# Shaping a minibinder for a Flavobacteriaceae lipoprotein

The target, a probable lipoprotein from Flavobacteriaceae (possibly a single domain of it): MNRTIKYTSLFIFLLTLLCSCGEKLTLEQQIVKDISSIKRIKDCNNVPKEAKISNVTFGNLNPTPGTNMYVIAVEYDYTVLEKTTHVKNSYVYFKHGESYDFSKVVGGCDK

The starting design, a 79-residue minibinder: QQQEQQEQEEFERYKQQFLQDLNEIARELGVDPQAVRGSVNIFLDYLDDARKEGRITIEQIPRYMQEFLDNFREEYRQQ

Computed backbone of the complex, before any changes:
């Protein structure tokens, strides 16, 4: 009961922030942007530069206690010349204020 | 080139202070800092990578380190 009210209020608040001149992305929105644009993610998952990303879904968010680190499982498809490939991986993000920034792919492509 | 060397030295000083601060907080709270050692290593690598990639500036690093310490303190404040 109290949880439902809190979720609704938080969700409305976050939507309001997205509609303002401040473009603070949710973690999921940040991940969608990053898998389309960050070279380290594409290279690590063998996603060609020209691939079209689709069908992004998210698993459970795993906060790391005592830190601002978050681990989240992500699945998506990429398509090149009508051939579609499915990718599953987990990503590490750090929260800074209301923003999230990419750290690494779990099991990782060291660079 | 000279700027990168200065930033690397500055980052190393921030890193040493951060680790000292983490240990002091852990001692104050009676917590084994080993509980977050893996996360700390990932965090420090992330800061260095993000700095080198231009996503964060060297001047932002002390604030981000303080955010980590604040989260650590809040999580273990109750033991």
């Amino acid at each position: 009961m109290n949880r439902t009210i809190k979720y609704t209020s938080l969700f409305i608040f976050l939507l309001t922030l997205l509609c303002s001149c401040g473009e603070k992305l949710t973690l999921e929105q940040q991940i969608v942007k990053d898998i389309s644009s960050i070279k380290r993610i594409k290279d690590c998952n063998n996603v060609p530069k020209e691939a079209k990303i689709s069908n992004v879904t998210f698993g459970n968010l795993n906060p790391t206690p005592g830190t601002n680190m978050y681990v989240i499982a992500v699945e998506y498809d990429y398509t090149v010349l009508e051939k579609t490939t499915h990718v599953k991986n987990s990503y590490v993000y750090f929260k800074h204020g209301e923003s999230y920034d990419f750290s690494k792919v779990v099991g990782g492509c060291d660079k | 080139q000279q700027q990168e060397q200065q930033e690397q030295e500055e980052f190393e000083r921030y890193k040493q202070q951060f680790l000292q601060d983490l240990n002091e907080i852990a001692r104050e709270l009676g917590v084994d800092p080993q509980a977050v050692r893996g996360s700390v290593n990932i965090f420090l690598d992330y800061l260095d990578d993000a700095r080198k990639e231009g996503r964060i500036t060297i001047e932002q690093i002390p604030r981000y380190m303080q955010e980590f310490l604040d989260n650590f303190r809040e999580e273990y404040r109750q033991q």

The target site combined strand residues, including M69, F94, H96 and D101, with a loop from T64 to N68 and a helix carrying R40. The binder's second helix lay against the hydrophobic M69 and F94, while its third met H96 and the loop.

Nothing here was measured: every structure and outcome is a prediction. Each trial changed the template, meaning the best design so far, and was compared with it.

## Helices 2 and 3

Trial 1 changed Y to H at position 64 and F to I at position 68. Predicted affinity was far lower, and both were dropped. The original rings had rested on target H96 and T67, respectively. Smaller side chains may have filled that space poorly, but the variant could not be reliably placed.

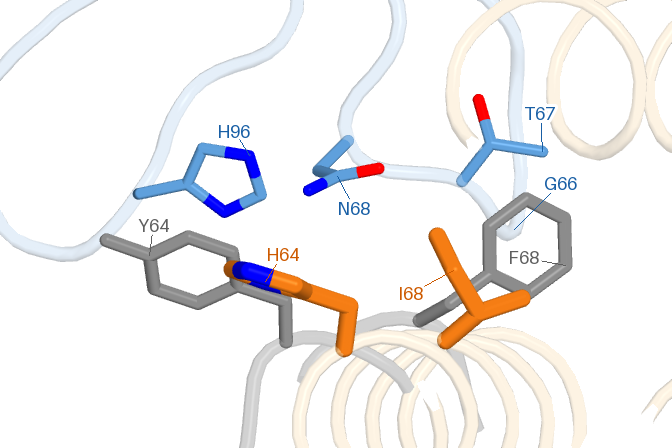
Y to H at position 64 and F to I at position 68 (old side chains gray, new orange), with target T67 and H96 in blue. In every panel, a dashed line is a polar contact in that particular model; the text goes by what most predictions agree on, which may be fewer bonds.

Trial 2 combined I to A at position 42, Y to F at position 64 and E to W at position 67. Predicted affinity fell sharply, so the template stayed. Binder I42 had covered target M69 and F94, while Y64 and E67 had met target H96. Alanine offers little hydrophobic surface, though without a dependable pose the cause remained uncertain.

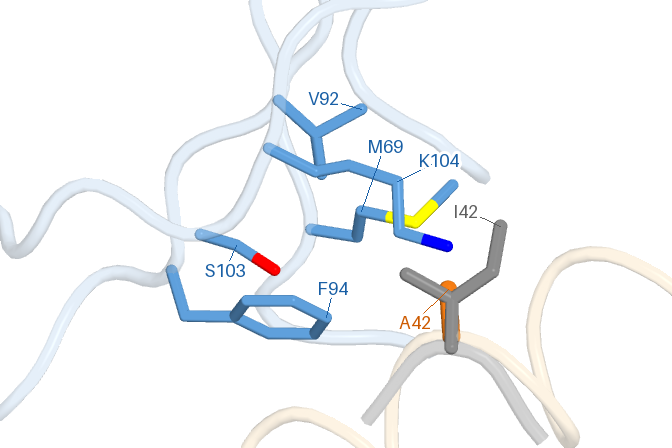
I to A at position 42, beside target M69 and F94.

In trial 3, S to N at position 39, D to S at position 49 and E to D at position 67 left predicted affinity about the same and were not kept. Position 39 switched from target M69 to T67, which binder V36 released, and position 49 stayed peripheral. The shorter D67 lost the hydrogen bond to target H96, suggesting that bond was dispensable or its loss offset.

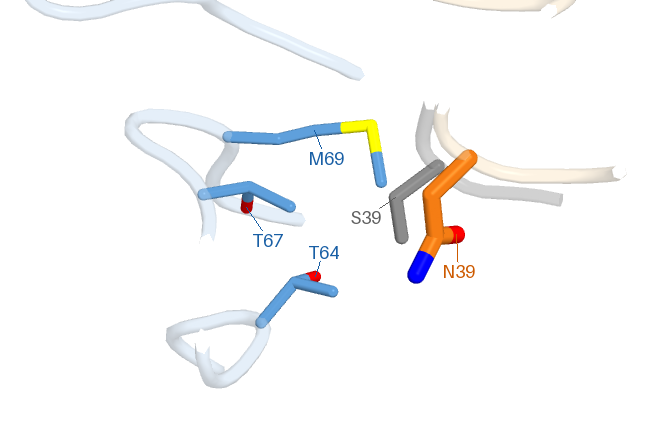
S to N at position 39, near target T64, T67 and M69.

Trial 4 changed I to V at position 42, N to D at position 71 and E to D at position 75. The template held, as predicted affinity was lower. Shorter side chains might have loosened position 42 from target M69 and F94, or position 75 from target P65 and G66. Position 71 also gained a charge where it had met target T67. No reliable pose distinguished these possibilities.

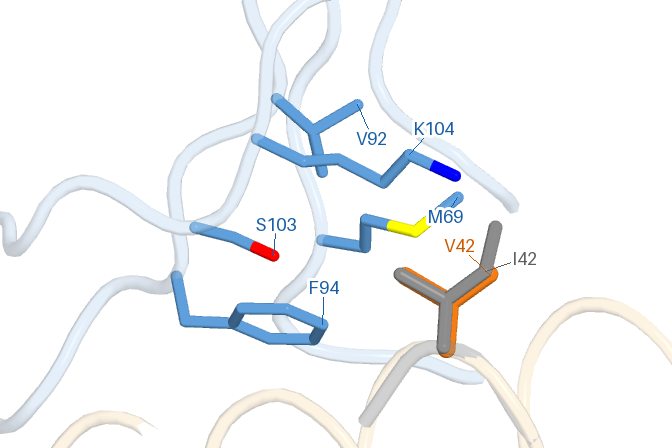
I to V at position 42, overlaid on the template's pose beside target M69 and F94.

Trial 5 introduced S to P at position 39, R to E at position 63 and Q to G at position 78. Predicted affinity was higher, and this became the template. Where serine had touched target M69, proline also reached T64 and T67, perhaps because its compact, nonpolar ring suited that corner. Binder E63 grazed target H96, G78 made no lasting contact, and F72 lost a backbone hydrogen bond to target G66. No single change could be credited.

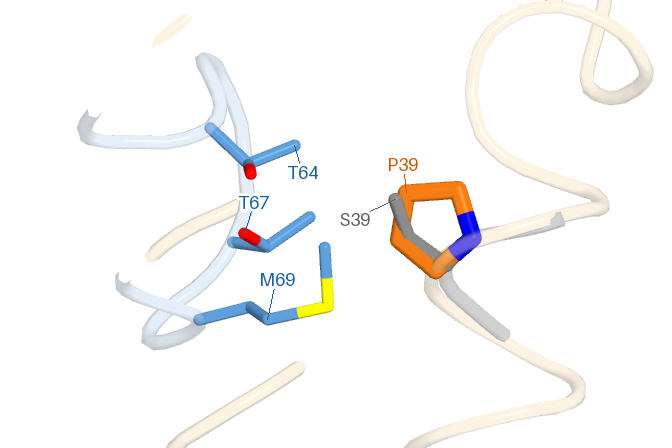
S to P at position 39, with target T64, T67 and M69.

## Outside the contact face

Trial 6 changed Q to R at position 8 and Y to L at position 14, giving higher predicted affinity. Both were carried forward. Neither helix 1 position steadily touched the target before or after, so contacts did not explain the gain.

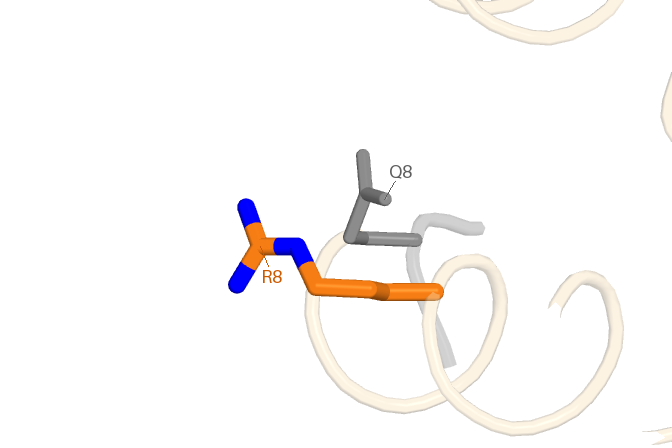
Q to R at position 8, with no target residue nearby.

Trial 7 tried P to V at position 33 and Q to N at position 34. Predicted affinity was essentially unchanged, and the template stayed. Old and new residues alike lacked stable target contacts.

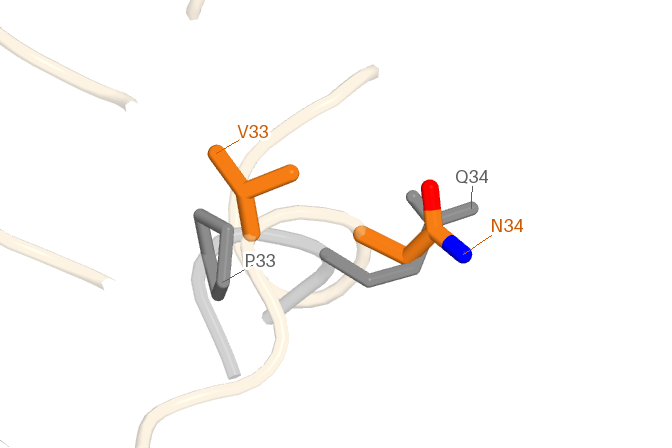
P to V at position 33 and Q to N at position 34, with no target residue in range.

## Across the target's strands

Trial 8 changed F to R at position 43, Y to R at position 46 and E to T at position 53. Much lower predicted affinity ruled it out. Both rings had leaned on target F94, and Y46 had hydrogen-bonded to target D101, while E53 only brushed target R40. Charged arginines plausibly suited the hydrophobic patch poorly, although their placement was uncertain.

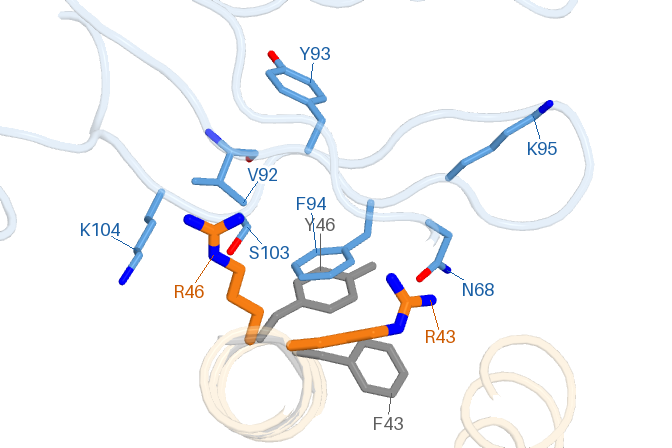
F to R at position 43 and Y to R at position 46, overlaid on the template's pose near target F94 and S103.

With I to L at position 42, R to F at position 55 and E to S at position 67, trial 9 had far lower predicted affinity and was discarded. No trustworthy pose emerged. Phenylalanine could not reproduce binder R55's salt bridge to target D101, and serine may have been too short for E67's hydrogen bonds to target H96 and G97. Leucine preserved the hydrophobic character at position 42.

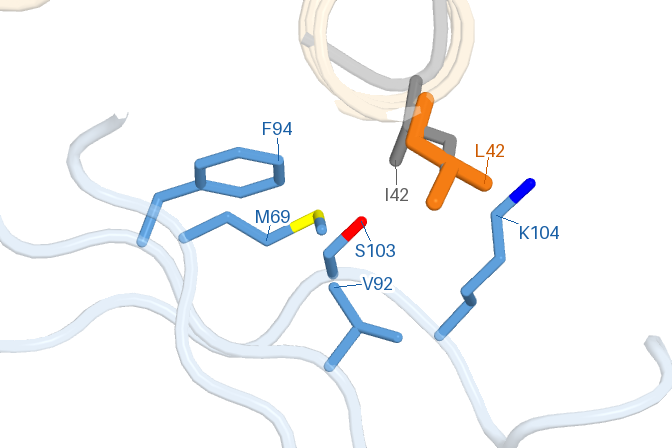
I to L at position 42, beside target M69 and F94.

Trial 10 paired P to V at position 33 with R to G at position 77. Predicted affinity came out lower, and neither was kept. Both positions remained off the interface, and binder P39 gained contact with target T64, leaving the decline unexplained.

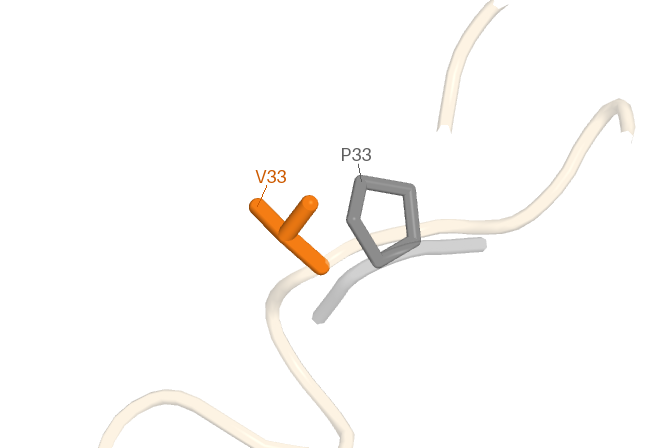
P to V at position 33, with no target residue close by.

Trial 11 changed Y to M at position 46, E to L at position 63 and F to Y at position 68. Predicted affinity dropped steeply, leaving the template in place. Methionine lacked the ring and hydroxyl that had suited target F94 and D101. However, positions 63 and 68 had touched target H96 and T67, and the unresolved pose left the blame open.

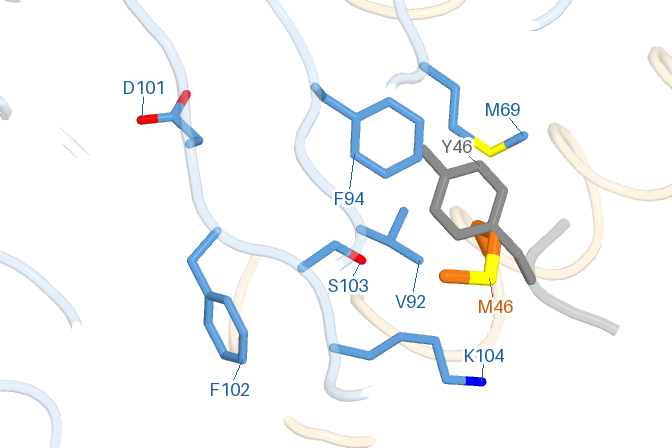
Y to M at position 46, near target F94, D101 and S103.

Trial 12 brought I to Y at position 42, Y to N at position 46 and N to L at position 71. Its predicted affinity was far lower, and it was set aside. Tyrosine may have crowded target M69 and F94, while asparagine offered less reach toward target D101 and leucine removed an amide beside target T67. There was no dependable structure to confirm this.

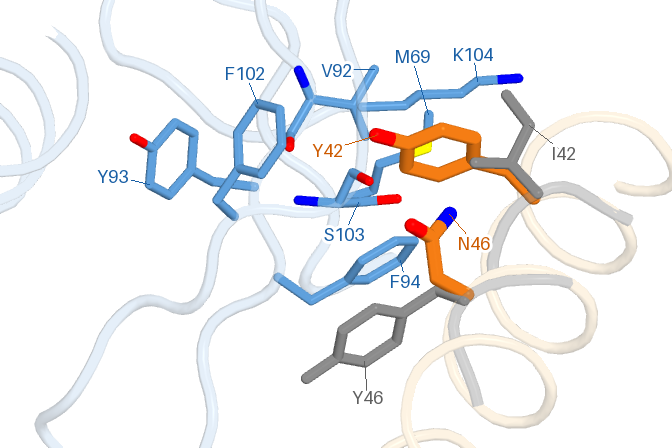
I to Y at position 42 and Y to N at position 46, overlaid on the template's pose by target M69 and F94.

## The periphery and the contact helices

Trial 13 changed E to Q at position 7, Q to N at position 34 and A to I at position 35. Predicted affinity rose, and all three entered the template. None of these positions had steady target contacts before or after, so the interface offered no explanation.

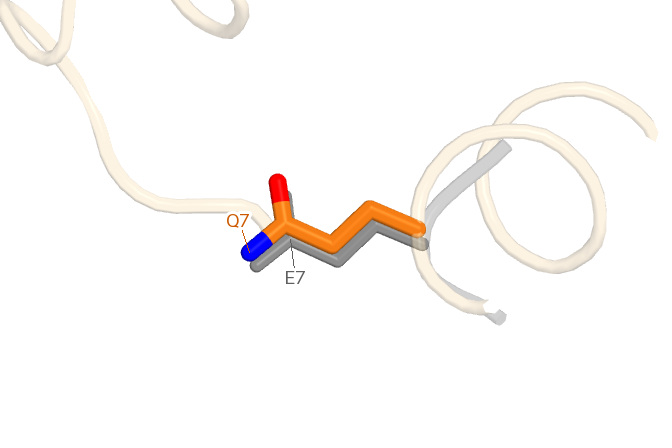
E to Q at position 7, with no target residue near enough to show.

In trial 14, F to I at position 68 and Y to V at position 76 gave much lower predicted affinity and were rejected. Isoleucine still met target T67 and added target N68, while valine lost tyrosine's faint touch on target P65 and G66. Binder P39 shifted from target T67 to T64, and binder Y46 replaced E63 and E67 in packing against target H96. Together with trial 1, this suggested a preference for phenylalanine at position 68, without isolating it.

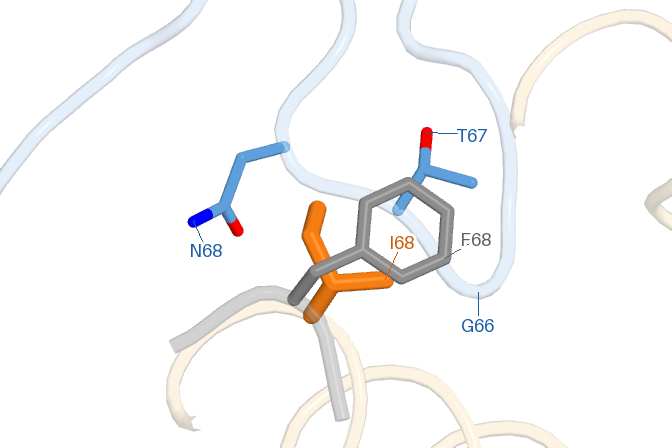
F to I at position 68, beside target G66, T67 and N68.

Trial 15 changed I to L at position 42, Y to F at position 64 and Y to F at position 76. Predicted affinity held roughly level, so the template remained. Leucine kept target M69 but lost F94, binder F64 still met target H96, and F76 stayed marginal. Binder Y46 took over from E67 in hydrogen-bonding to H96, and R55 bonded to the target's F102 backbone, perhaps compensating. Leucine alone therefore seemed unlikely to explain trial 9.

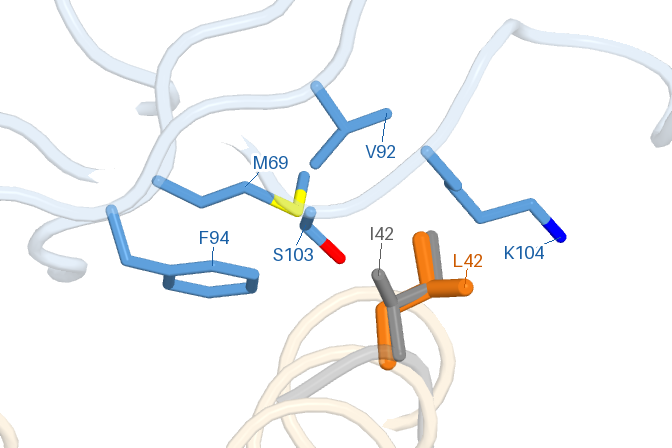
I to L at position 42, with target M69, V92 and F94.

Trial 16 changed P to R at position 39 and E to M at position 63. Predicted affinity was far lower, and neither was adopted. Arginine kept target T67, reached T64 and hydrogen-bonded to the P65 backbone, but left M69. Position 63 lost target H96. Those losses may have outweighed the gains, which included binder Y46 reaching target H96 and F102.

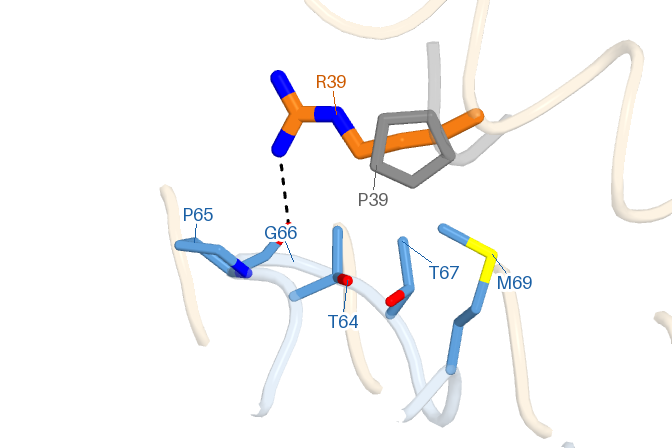
P to R at position 39, near target T64, P65, T67 and M69.

## The whole interface

The best design came from trial 13 and included the changes from trials 5 and 6. Its predicted affinity was far higher than the starting design's, and its interface was modelled with confidence.

Its sequence: QQQEQQQREEFERLKQQFLQDLNEIARELGVDPNIVRGPVNIFLDYLDDARKEGRITIEQIPEYMQEFLDNFREEYRGQ

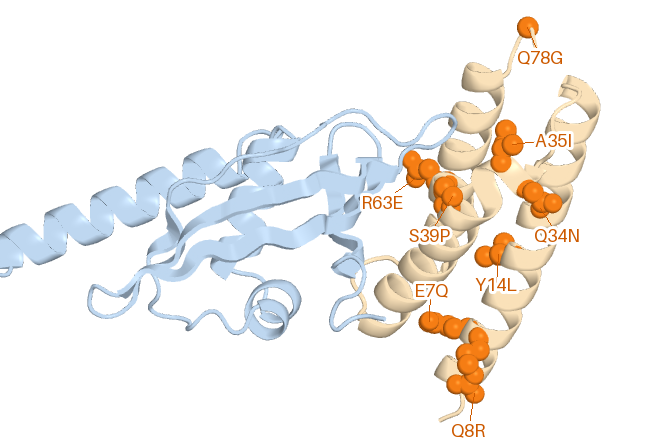
The final complex, with the target pale blue, the binder pale orange and side chains that differ from the start as orange spheres.

The predictions favored hydrophobic cover for target M69 and F94: compact proline at binder position 39, isoleucine or possibly leucine at 42, and phenylalanine at 43. For target D101, they favored a hydrogen bond from Y46, which also covered F94, and a salt bridge from R55. Target H96 was met by an aromatic ring at 64, flanked by E63 and E67. Binder V36, F68, N71, E75 and the F72 backbone lined the target loop.

Since changes came in groups, these preferences remained inferences, and some gains arose away from the interface. Overall, the predictions argued against shrinking position 42, removing the rings at 43, 46 or 68, and putting arginine against the hydrophobic patch.